Antibody Fv variants against FAD assembly factor SdhE

The target is FAD assembly factor SdhE from Piscirickettsiaceae: MTKMQDSETQQAWLNRTLFQCKRGNLETELLLVAYAPKLLTASKQQQTLFLKLLNESDQDLFYWLLPNSLAQRPSCSWIPEEYQTLIMDIRDNYLISTR

The starting Fv, numbered sequentially along each chain, is: VH: EVQLVESGGGLVQPGGSLRLSCAASGFTLSSFSMNWVRQAPGKGLEWVGQILSEFYGGTTHYAESVKGRFTISRDDSKNSLYLQMNSLKTEDTAVYYCARLLRWEIVGGDYWGQGTTVTVSS VL: DIVMTQTPLSLSVTPGQPASISCKSSQSLLDLLGTNALNWVLQKPGQSPQRLIYEASNRASGVPDRFSGSGSGTDFTLKISRVEAEDVGVYYCMQSLRGYTFGQGTKLEIK

The predicted pose of the binder on its target:
């Protein structure tokens, strides 16, 4: 019934997750860090998917999260299907929350 | 298969009200931002407004031409989107589409309903 | 609201010839992710609109490479290198930075 039962458990999860969002590329890190707090009210499945995304290569995360003006990107075929909705939400959250 | 089906269009007098419905299938409607777009006879497309996904609190935004008169809502239990139109004017006469429009080409692109016709005349 | 202005409003083109449509926005469409929130949409006769271009220059899946988009900030262009009969319809630029706004449309006809 309850996915997160304890505020200390939730805070510990968030702190660990925020640490795992750290990147050498500042823009990638900013998108991930802005999104992570929204997952406190998300399903366990969504939380697990985000942590899985954080384990992908930094190069993949960069290309998936930051549409680069230097080259035309193909459609969503480069983003694995399991991540497509998540990547969309991370981008949109950044644009919405910084307005 | 994603499908959007509008209903509730009809003839209404100026000053009247009408409620449009859009039934979604093939996806969870509350997980996406949803839009209403209209097209007056022989005219171009005009965005009416949107309701953001539940993740963003279901916040609504409207074109200036309809602000204060139209209200977008959804009913998650019926997977349906609504457009409540009040104080209708003759210039509101159009085909009304519900649409899943995405900022990015990531999740299968755009989906449009077939449209429902609203005619506002005396 | 962001105002989108298209020119021309109508084009009549001999098959095989190029076409070009200009779109200006009242505000910069460059977002905080460094992309231009400018799209091109085609409505063919009797059909639902279809998105041709995302992010000013990125062709949507299945769109022929004779379509190309360019521009940044407030000034954008759609080019069709060789117009074909199937390209007939109304072309809209559409901003996606703050809600959506369509241009007036450019009707493309074959001579």
């Amino acid at each position: 019934m309850t996915k997160m039962q304890d505020s200390e458990t939730q805070q510990a999860w968030l702190n660990r997750t925020l640490f795992q969002c750290k990147r050498g590329n500042l823009e990638t890190e900013l998108l991930l860090v802005a999104y992570a707090p929204k997952l406190l009210t998300a399903s366990k499945q969504q939380q697990t998917l985000f942590l899985k995304l954080l384990n992908e290569s930094d190069q993949d995360l960069f290309y998936w999260l930051l549409p680069n003006s230097l080259a035309q990107r193909p459609s969503c075929s480069w983003i694995p299907e399991e991540y497509q909705t998540l990547i969309m939400d991370i981008r949109d959250n950044y644009l919405i929350s910084t307005r | 298969e994603v499908q959007l089906v509008e209903s509730g269009g009809g003839l209404v007098q100026p000053g009247g009200s009408l409620r449009l419905s859009c039934a979604a299938s093939g996806f969870t409607l509350s997980s996406f931002s949803m839009n209403w777009v209209r097209q007056a006879p022989g005219k171009g497309l005009e965005w009416v407004g949107q309701i953001l996904s539940e993740f963003y609190g279901g916040t609504t935004h409207y074109a200036e031409s309809v602000k204060g008169r139209f209200t977008i809502s959804r009913d998650d239990s019926k997977n349906s989107l609504y457009l409540q139109m009040n104080s209708l004017k003759t210039e509101d006469t159009a085909v009304y589409y519900c649409a899943r429009l995405l900022r990015w080409e990531i999740v299968g692109g755009d989906y449009w309903g077939q449209g429902t016709t609203v005619t506002v005349s005396s | 609201d962001i105002v989108m202005t298209q020119t021309p409003l109508s084009l009549s083109v001999t098959p095989g010839q190029p076409a070009s449509i200009s779109c200006k926005s009242s505000q910069s469409l460059l977002d905080l992710l460094g992309t231009n929130a400018l799209n091109w949409v085609l409505q063919k006769p009797g059909q639902s609109p279809q998105r041709l271009i995302y992010e000013a220059s990125n062709r949507a899946s299945g769109v022929p490479d004779r379509f190309s988009g360019s521009g940044s900030g407030t000034d954008f262009t759609l080019k069709i290198s060789r117009v074909e009969a199937e390209d007939v319809g109304v072309y809209y630029c559409m901003q996606s930075l703050r809600g959506y706004t369509f241009g007036q449309g450019t009707k493309l006809e074959i001579k």

All structures and outcomes here are computed, with a structural prediction rather than an experiment deciding how each mutant fares.

The first mutant carries L:S57N in CDR-L2 (L: and H: mark the binder's light and heavy chains, and target residues have no prefix). It is predicted to boost binding. Neither serine nor asparagine keeps a steady contact with the target, so there is no local explanation. Elsewhere the backbone of H:V107 gains a hydrogen bond to Q84, which may reflect a small shift in how the Fv sits. This mutant becomes the baseline.

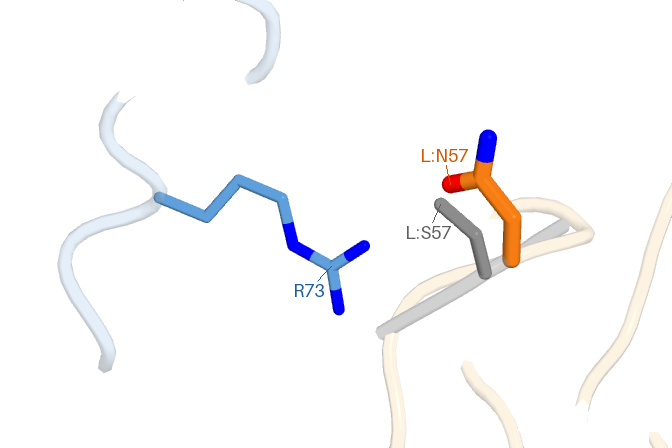
L:S57N is shown with target R73, with the old side chain gray, the new one orange and the target residue blue. Each close-up shows one of several predicted models, with close polar atoms joined by dashes; a bond that most other predictions lack is treated as absent in the text.

L:L33W, in CDR-L1, is predicted to diminish binding sharply. The leucine nestles among target L31, P67, R91, Y94 and L95, a largely hydrophobic patch. With tryptophan the Fv can no longer be placed reliably, plausibly because the indole is too bulky for that space. The leucine stays.

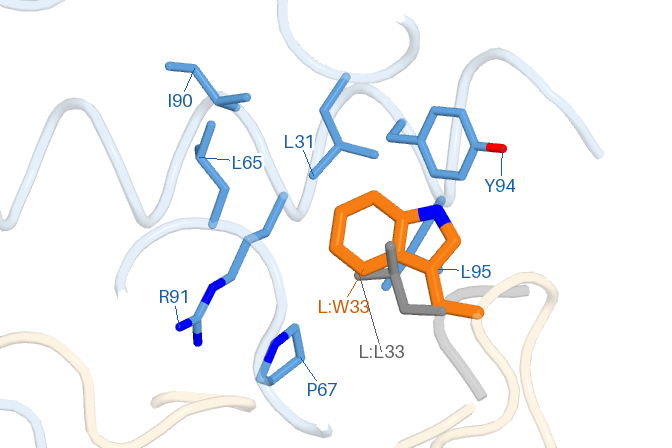
L:L33W is overlaid on the baseline pose among target L31, P67, R91, Y94 and L95.

Pairing H:R103F in CDR-H3 with L:L32T in CDR-L1 is predicted to diminish binding greatly. In the baseline, H:R103 lies against L95, and L:L32 against T98 and R99. One edit replaces a flexible, charged chain with a rigid ring, and the other shortens a hydrophobic side chain and adds a hydroxyl. The mutant has no dependable pose, and the effects cannot be separated. Both edits are dropped.

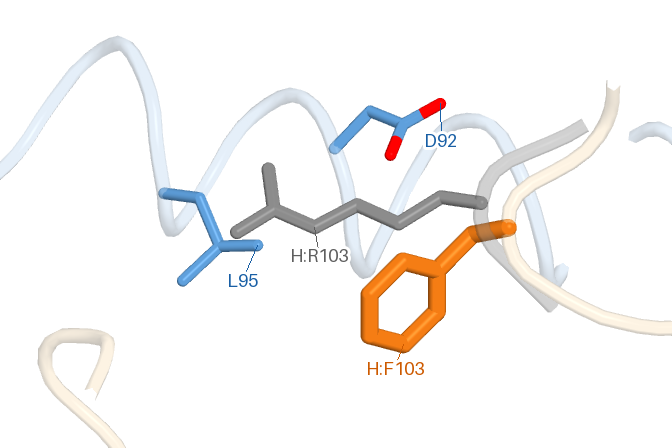
H:R103F is overlaid on the baseline pose beside target D92 and L95.

H:R103N alone is also predicted to diminish binding by a wide margin. The complex becomes uncertain, so a change at this position is enough to unsettle it. Arginine has a long aliphatic stem that can rest on L95, and asparagine lacks both that reach and the positive charge. Either property could matter, and the arginine is kept.

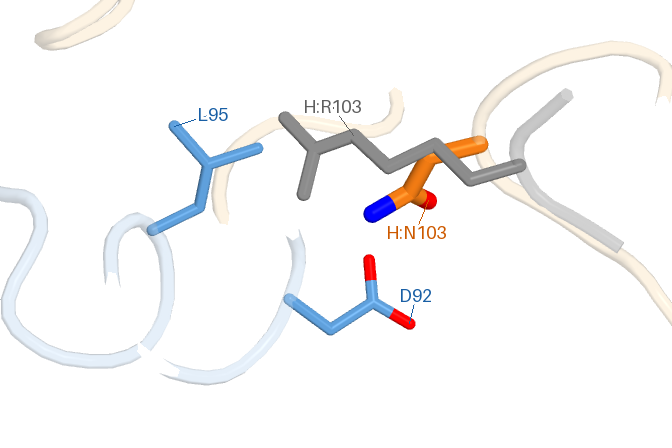
H:R103N is shown with target D92 and L95.

The next mutant combines H:R103F with H:I106S and is predicted to diminish binding severely. Along with the arginine's contact on L95, this puts at risk the packing of H:I106 against C76, I79, Q84 and M88, a space that a small, polar serine would probably fill poorly. No reliable pose emerges, however, and the phenylalanine may be just as responsible. The baseline stands.

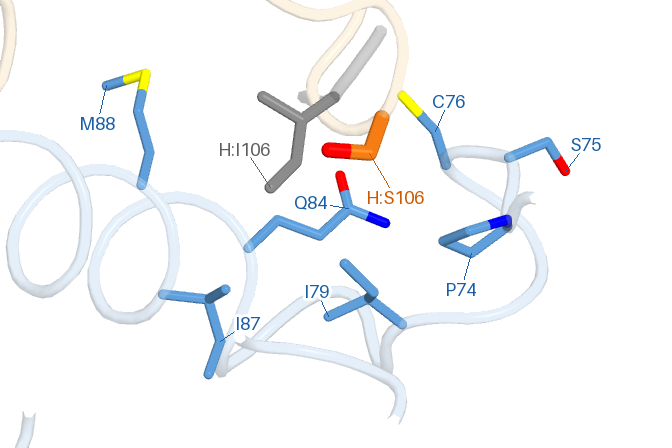
H:I106S is shown among target C76, I79, Q84, I87 and M88.

Back in CDR-L2, L:N58K is predicted to boost binding. The asparagine rests against R73, whereas the lysine donates a hydrogen bond to the backbone of P67. Its longer, flexible chain presumably brings the amine within reach of the carbonyl. H:W104 also picks up packing on M88. The edit joins L:S57N in the baseline.

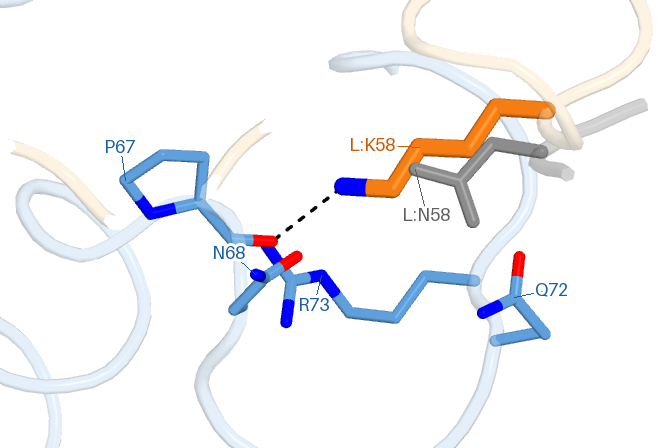
L:N58K is shown with target P67, N68, Q72 and R73.

Tried on this updated baseline, L:L33W is again predicted to diminish binding sharply. The leucine's contacts with target L31, P67, R91, Y94 and L95 give way to an ill-defined complex. The lysine in CDR-L2 evidently does not make up for the large ring, and the edit is discarded.

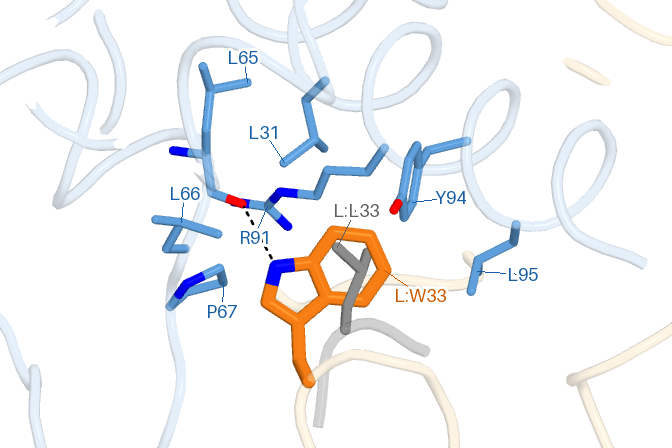
L:L33W is shown among target L31, L66, P67, R91, Y94 and L95.

L:L33I, at the same position, is predicted to diminish binding greatly as well. Isoleucine still packs against R91, Y94 and L95 and adds L66, but it loses target L31 and P67. H:W104 also comes off P67, while H:R103 gains a salt bridge to D92. Isoleucine has the same volume as leucine but branches closer to the backbone, so the patch appears to select for shape as well as size. Leucine is retained.

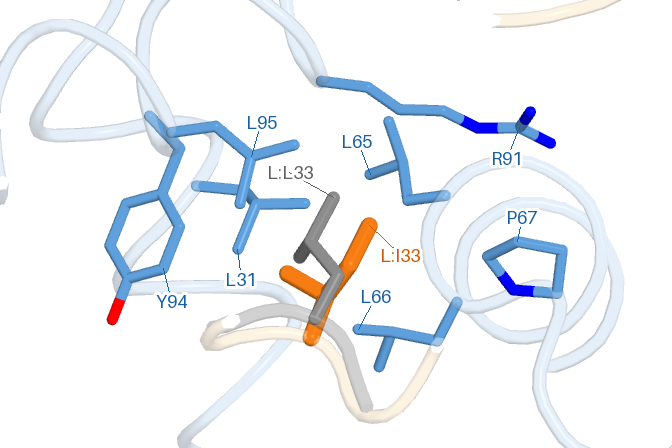
L:L33I is shown with target L31, L66, P67, R91, Y94 and L95.

Together, H:F55D in CDR-H2 and L:D31V in CDR-L1 are predicted to diminish binding steeply. The baseline phenylalanine leans on Y35 and K38, and the light-chain aspartate on L95. A carboxylate in place of the ring may be unwelcome near the acidic D89, or valine may disturb CDR-L1. Without a trustworthy pose these remain guesses, and neither edit is kept.

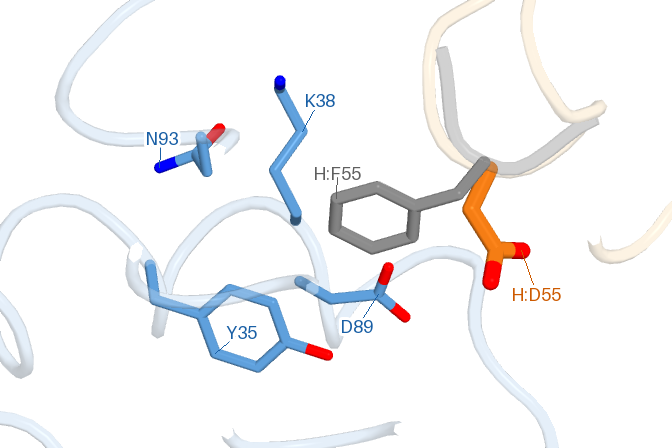
H:F55D is overlaid on the baseline pose near target Y35, K38, D89 and N93.

H:F55G with H:D110S is likewise predicted to diminish binding greatly. Glycine removes the ring that meets Y35 and K38, and the Fv's placement becomes uncertain. H:D110 has no lasting contact with the target, but an aspartate at the base of CDR-H3 often helps shape that loop, so its loss could act indirectly. This pair cannot distinguish the two possibilities, and the baseline is unchanged.

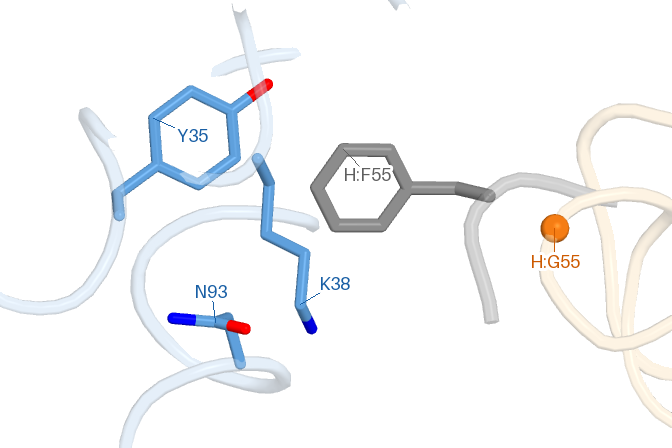
H:F55G is overlaid on the baseline pose near target Y35, K38 and N93.

With H:F32T in CDR-H1, predicted binding stays about the same. The phenylalanine touches M88, the threonine makes no steady contact, and H:I106 slips off C76. Since CDR-H3 also covers M88, the ring may be largely redundant. With nothing gained, the baseline keeps H:F32.

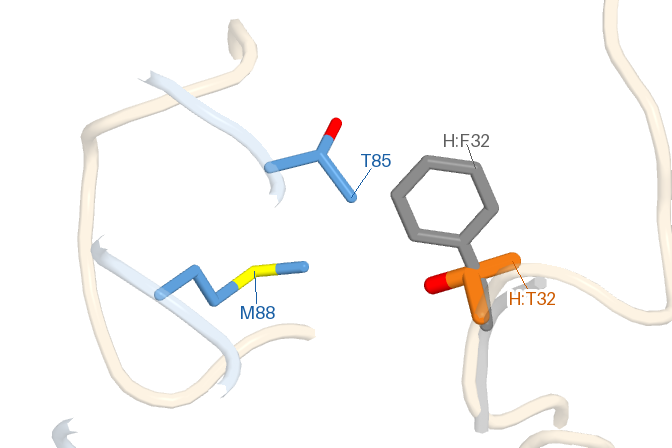
H:F32T is shown with target T85 and M88.

Two edits in CDR-L1, L:D31S and L:T35V, are jointly predicted to diminish binding severely. The original residues flank L:L33, with the aspartate against L95 and the threonine against P67. Valine keeps roughly the shape of threonine without its hydroxyl, and serine removes a charge. Either might alter how the loop presents its leucine, but the modelled complex is too uncertain to say. The pair is set aside.

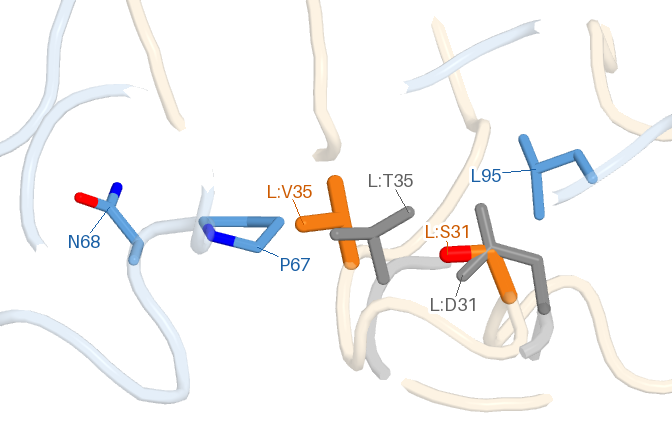
L:T35V and L:D31S are shown with target P67, N68 and L95.

H:F55G returns alongside H:Y56L, and this combination is predicted to boost binding. Before, H:F55 packs against Y35 and K38, while H:Y56 lies on D92, N93 and I96 and hydrogen-bonds to the backbone of D89 and N93. Afterwards, the glycine backbone forms a hydrogen bond to Y35, and the leucine settles against D89, D92 and N93. H:S53 gains a hydrogen bond to D89, though H:I106 loses C76.

Shedding the aromatic rings may let CDR-H2 approach the target helices more closely. The credit belongs to the pair, since the same glycine fares so differently in the company of H:Y56 and H:D110S. Both edits enter the baseline.

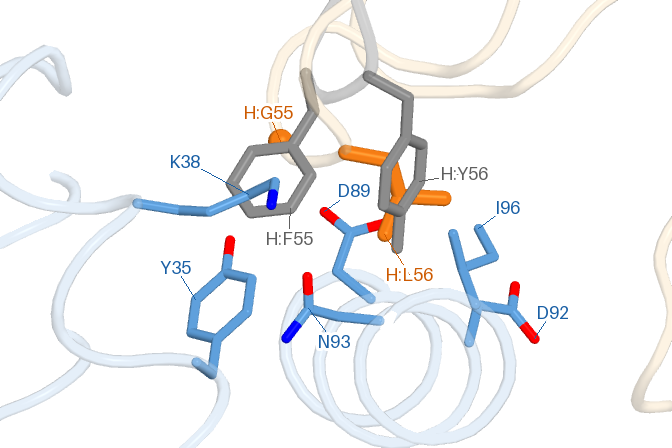
H:Y56L and H:F55G are shown with target Y35, K38, D89, D92, N93 and I96.

A mutant carrying H:I106Y and L:D31L is predicted to diminish binding sharply. The isoleucine fits against I79, Q84 and M88. Tyrosine keeps M88, hydrogen-bonds to its backbone and reaches C76, but gives up I79 and Q84. Its neighbours rearrange too: H:W104 leaves M88, H:V107 moves from Q84 to C76 and S77, and H:R103 trades L95 for a salt bridge to D92. The new L:L31 still touches L95. This suggests that the larger ring displaces CDR-H3, although the light-chain edit cannot be cleared. Neither is carried forward.

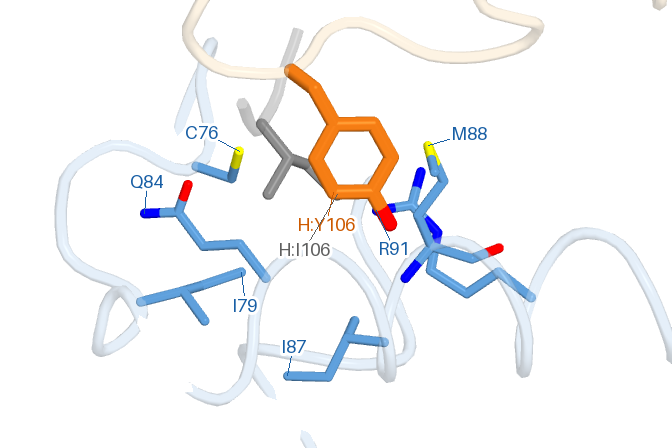
H:I106Y is shown among target C76, I79, Q84, M88 and R91.

The single edit H:L56K is predicted to diminish binding greatly. Lysine forms a salt bridge with D92 and packs against it, but lacks the leucine's contacts with D89 and N93. The hydrogen bonds from H:S53 to D89 and from H:G55 to Y35 also disappear. A complementary charge seems to be worth less here than the close seating of the whole loop, and leucine remains.

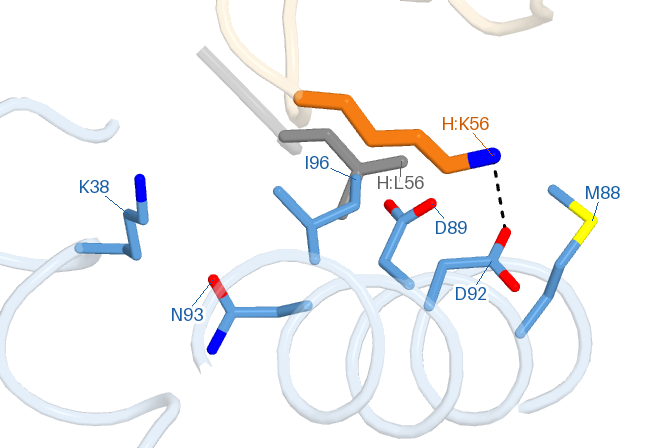
H:L56K is shown with target D89, D92, N93 and I96.

L:D31T leaves predicted binding essentially unchanged. Threonine meets L95 as the aspartate does, which suggests that the negative charge is dispensable. Elsewhere, H:R103 exchanges L95 for the salt bridge to D92, H:I106 gains R91 and H:L102 loses M88. These shifts may roughly cancel, and the edit is not adopted.

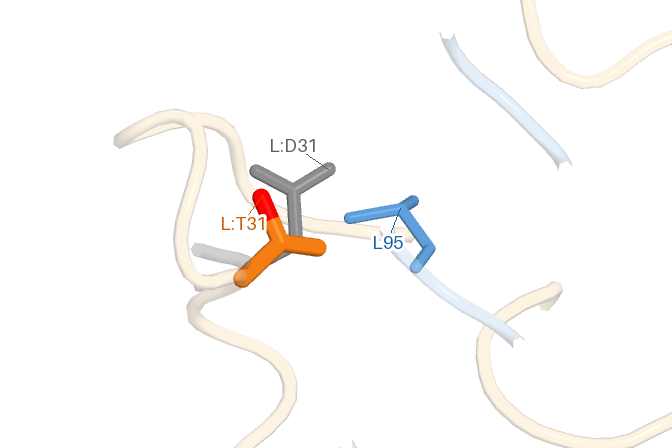
L:D31T is shown beside target L95.

Combining H:G55R with H:W104A is predicted to leave binding about level. The tryptophan packs against P67, M88, R91 and L95 and hydrogen-bonds to D92, whereas alanine only grazes R91. In place of the glycine's backbone bond to Y35, the arginine stretches along Y35, A42 and D89 and hydrogen-bonds to Q46. H:S53 loses its bond to D89, and H:L56 comes away from D89 and D92. Meanwhile H:R103 pairs with D92, H:E105 makes a main-chain hydrogen bond with the backbone of C76, and H:I106 reaches R91. The new contacts may offset the missing indole, but neither edit is tested alone. The baseline holds.

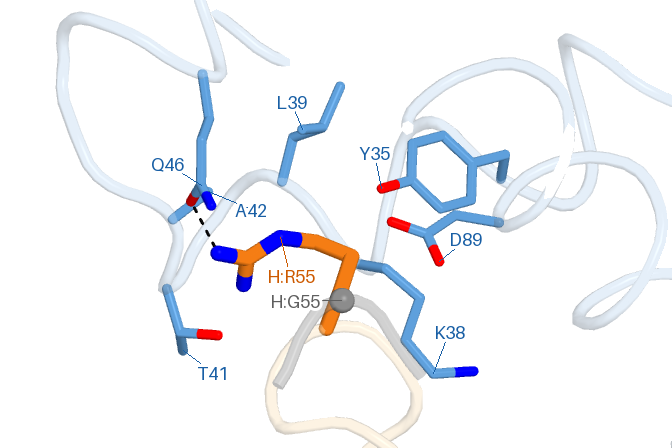
H:G55R is shown with target Y35, K38, A42, Q46 and D89.

L:D31S with L:L97I in CDR-L3 makes little difference to predicted binding. Serine maintains the contact with L95, and isoleucine packs against R99, which the leucine only brushes. H:R103 again swaps L95 for the D92 salt bridge, and H:L102 loses M88. Tolerance of serine here casts suspicion on L:T35V in the earlier pair, although both the baseline and the partner edit differ. These edits are not kept.

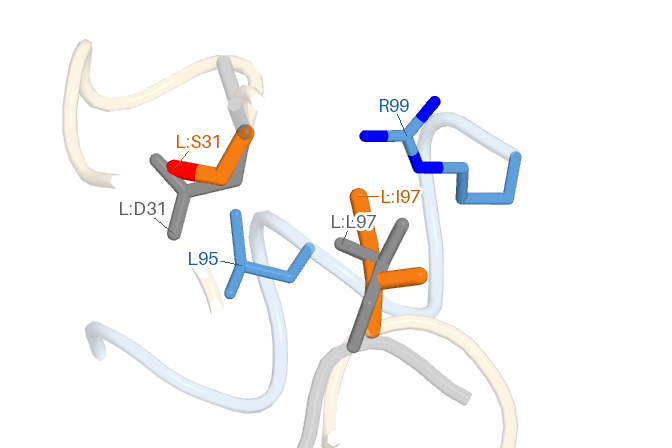
L:D31S and L:L97I are shown with target L95 and R99.

The best design overall carries L:S57N, L:N58K, H:F55G and H:Y56L. It has a confidently modelled interface and is predicted to bind far better than the start. Its sequence is: VH: EVQLVESGGGLVQPGGSLRLSCAASGFTLSSFSMNWVRQAPGKGLEWVGQILSEGLGGTTHYAESVKGRFTISRDDSKNSLYLQMNSLKTEDTAVYYCARLLRWEIVGGDYWGQGTTVTVSS VL: DIVMTQTPLSLSVTPGQPASISCKSSQSLLDLLGTNALNWVLQKPGQSPQRLIYEANKRASGVPDRFSGSGSGTDFTLKISRVEAEDVGVYYCMQSLRGYTFGQGTKLEIK

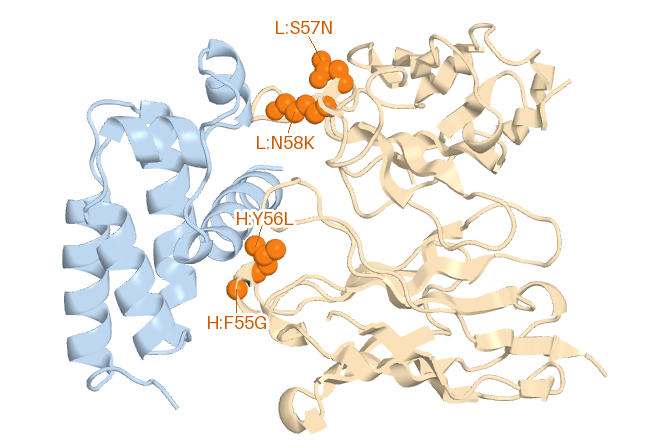
The whole final complex is shown with the target pale blue, the binder pale orange and the side chains that differ from the start as orange spheres.

The predictions favor a binder that covers the target's helical stretch from Q84 to T98, along with the loop at P67, using closely fitting and mostly nonpolar side chains. The clearest preference is for leucine at L:33, against target L31, P67, R91, Y94 and L95, where both tryptophan and isoleucine are costly. In CDR-H3 they favor a long, basic arginine at H:103 beside L95. An aliphatic residue such as isoleucine looks safest at H:106, against I79, Q84 and M88, though that evidence comes only from paired edits. H:W104 makes broad contact at the centre of the site, yet alanine is tolerated there when H:G55R accompanies it.

In CDR-H2, the favored arrangement is glycine at H:55 together with leucine at H:56, which comes with hydrogen bonds from the loop to Y35 and D89. In CDR-L2 it is asparagine at L:57 and lysine at L:58, perhaps for indirect reasons, since neither is among the steady contacts of the final complex. There is more freedom at H:32 and L:31, which both accept threonine. The predictions argue against extra bulk in snug hydrophobic sites, and against giving up packing for a charge pair: no mutant that gains a salt bridge to D92, whether from H:K56 or H:R103, is predicted to boost binding.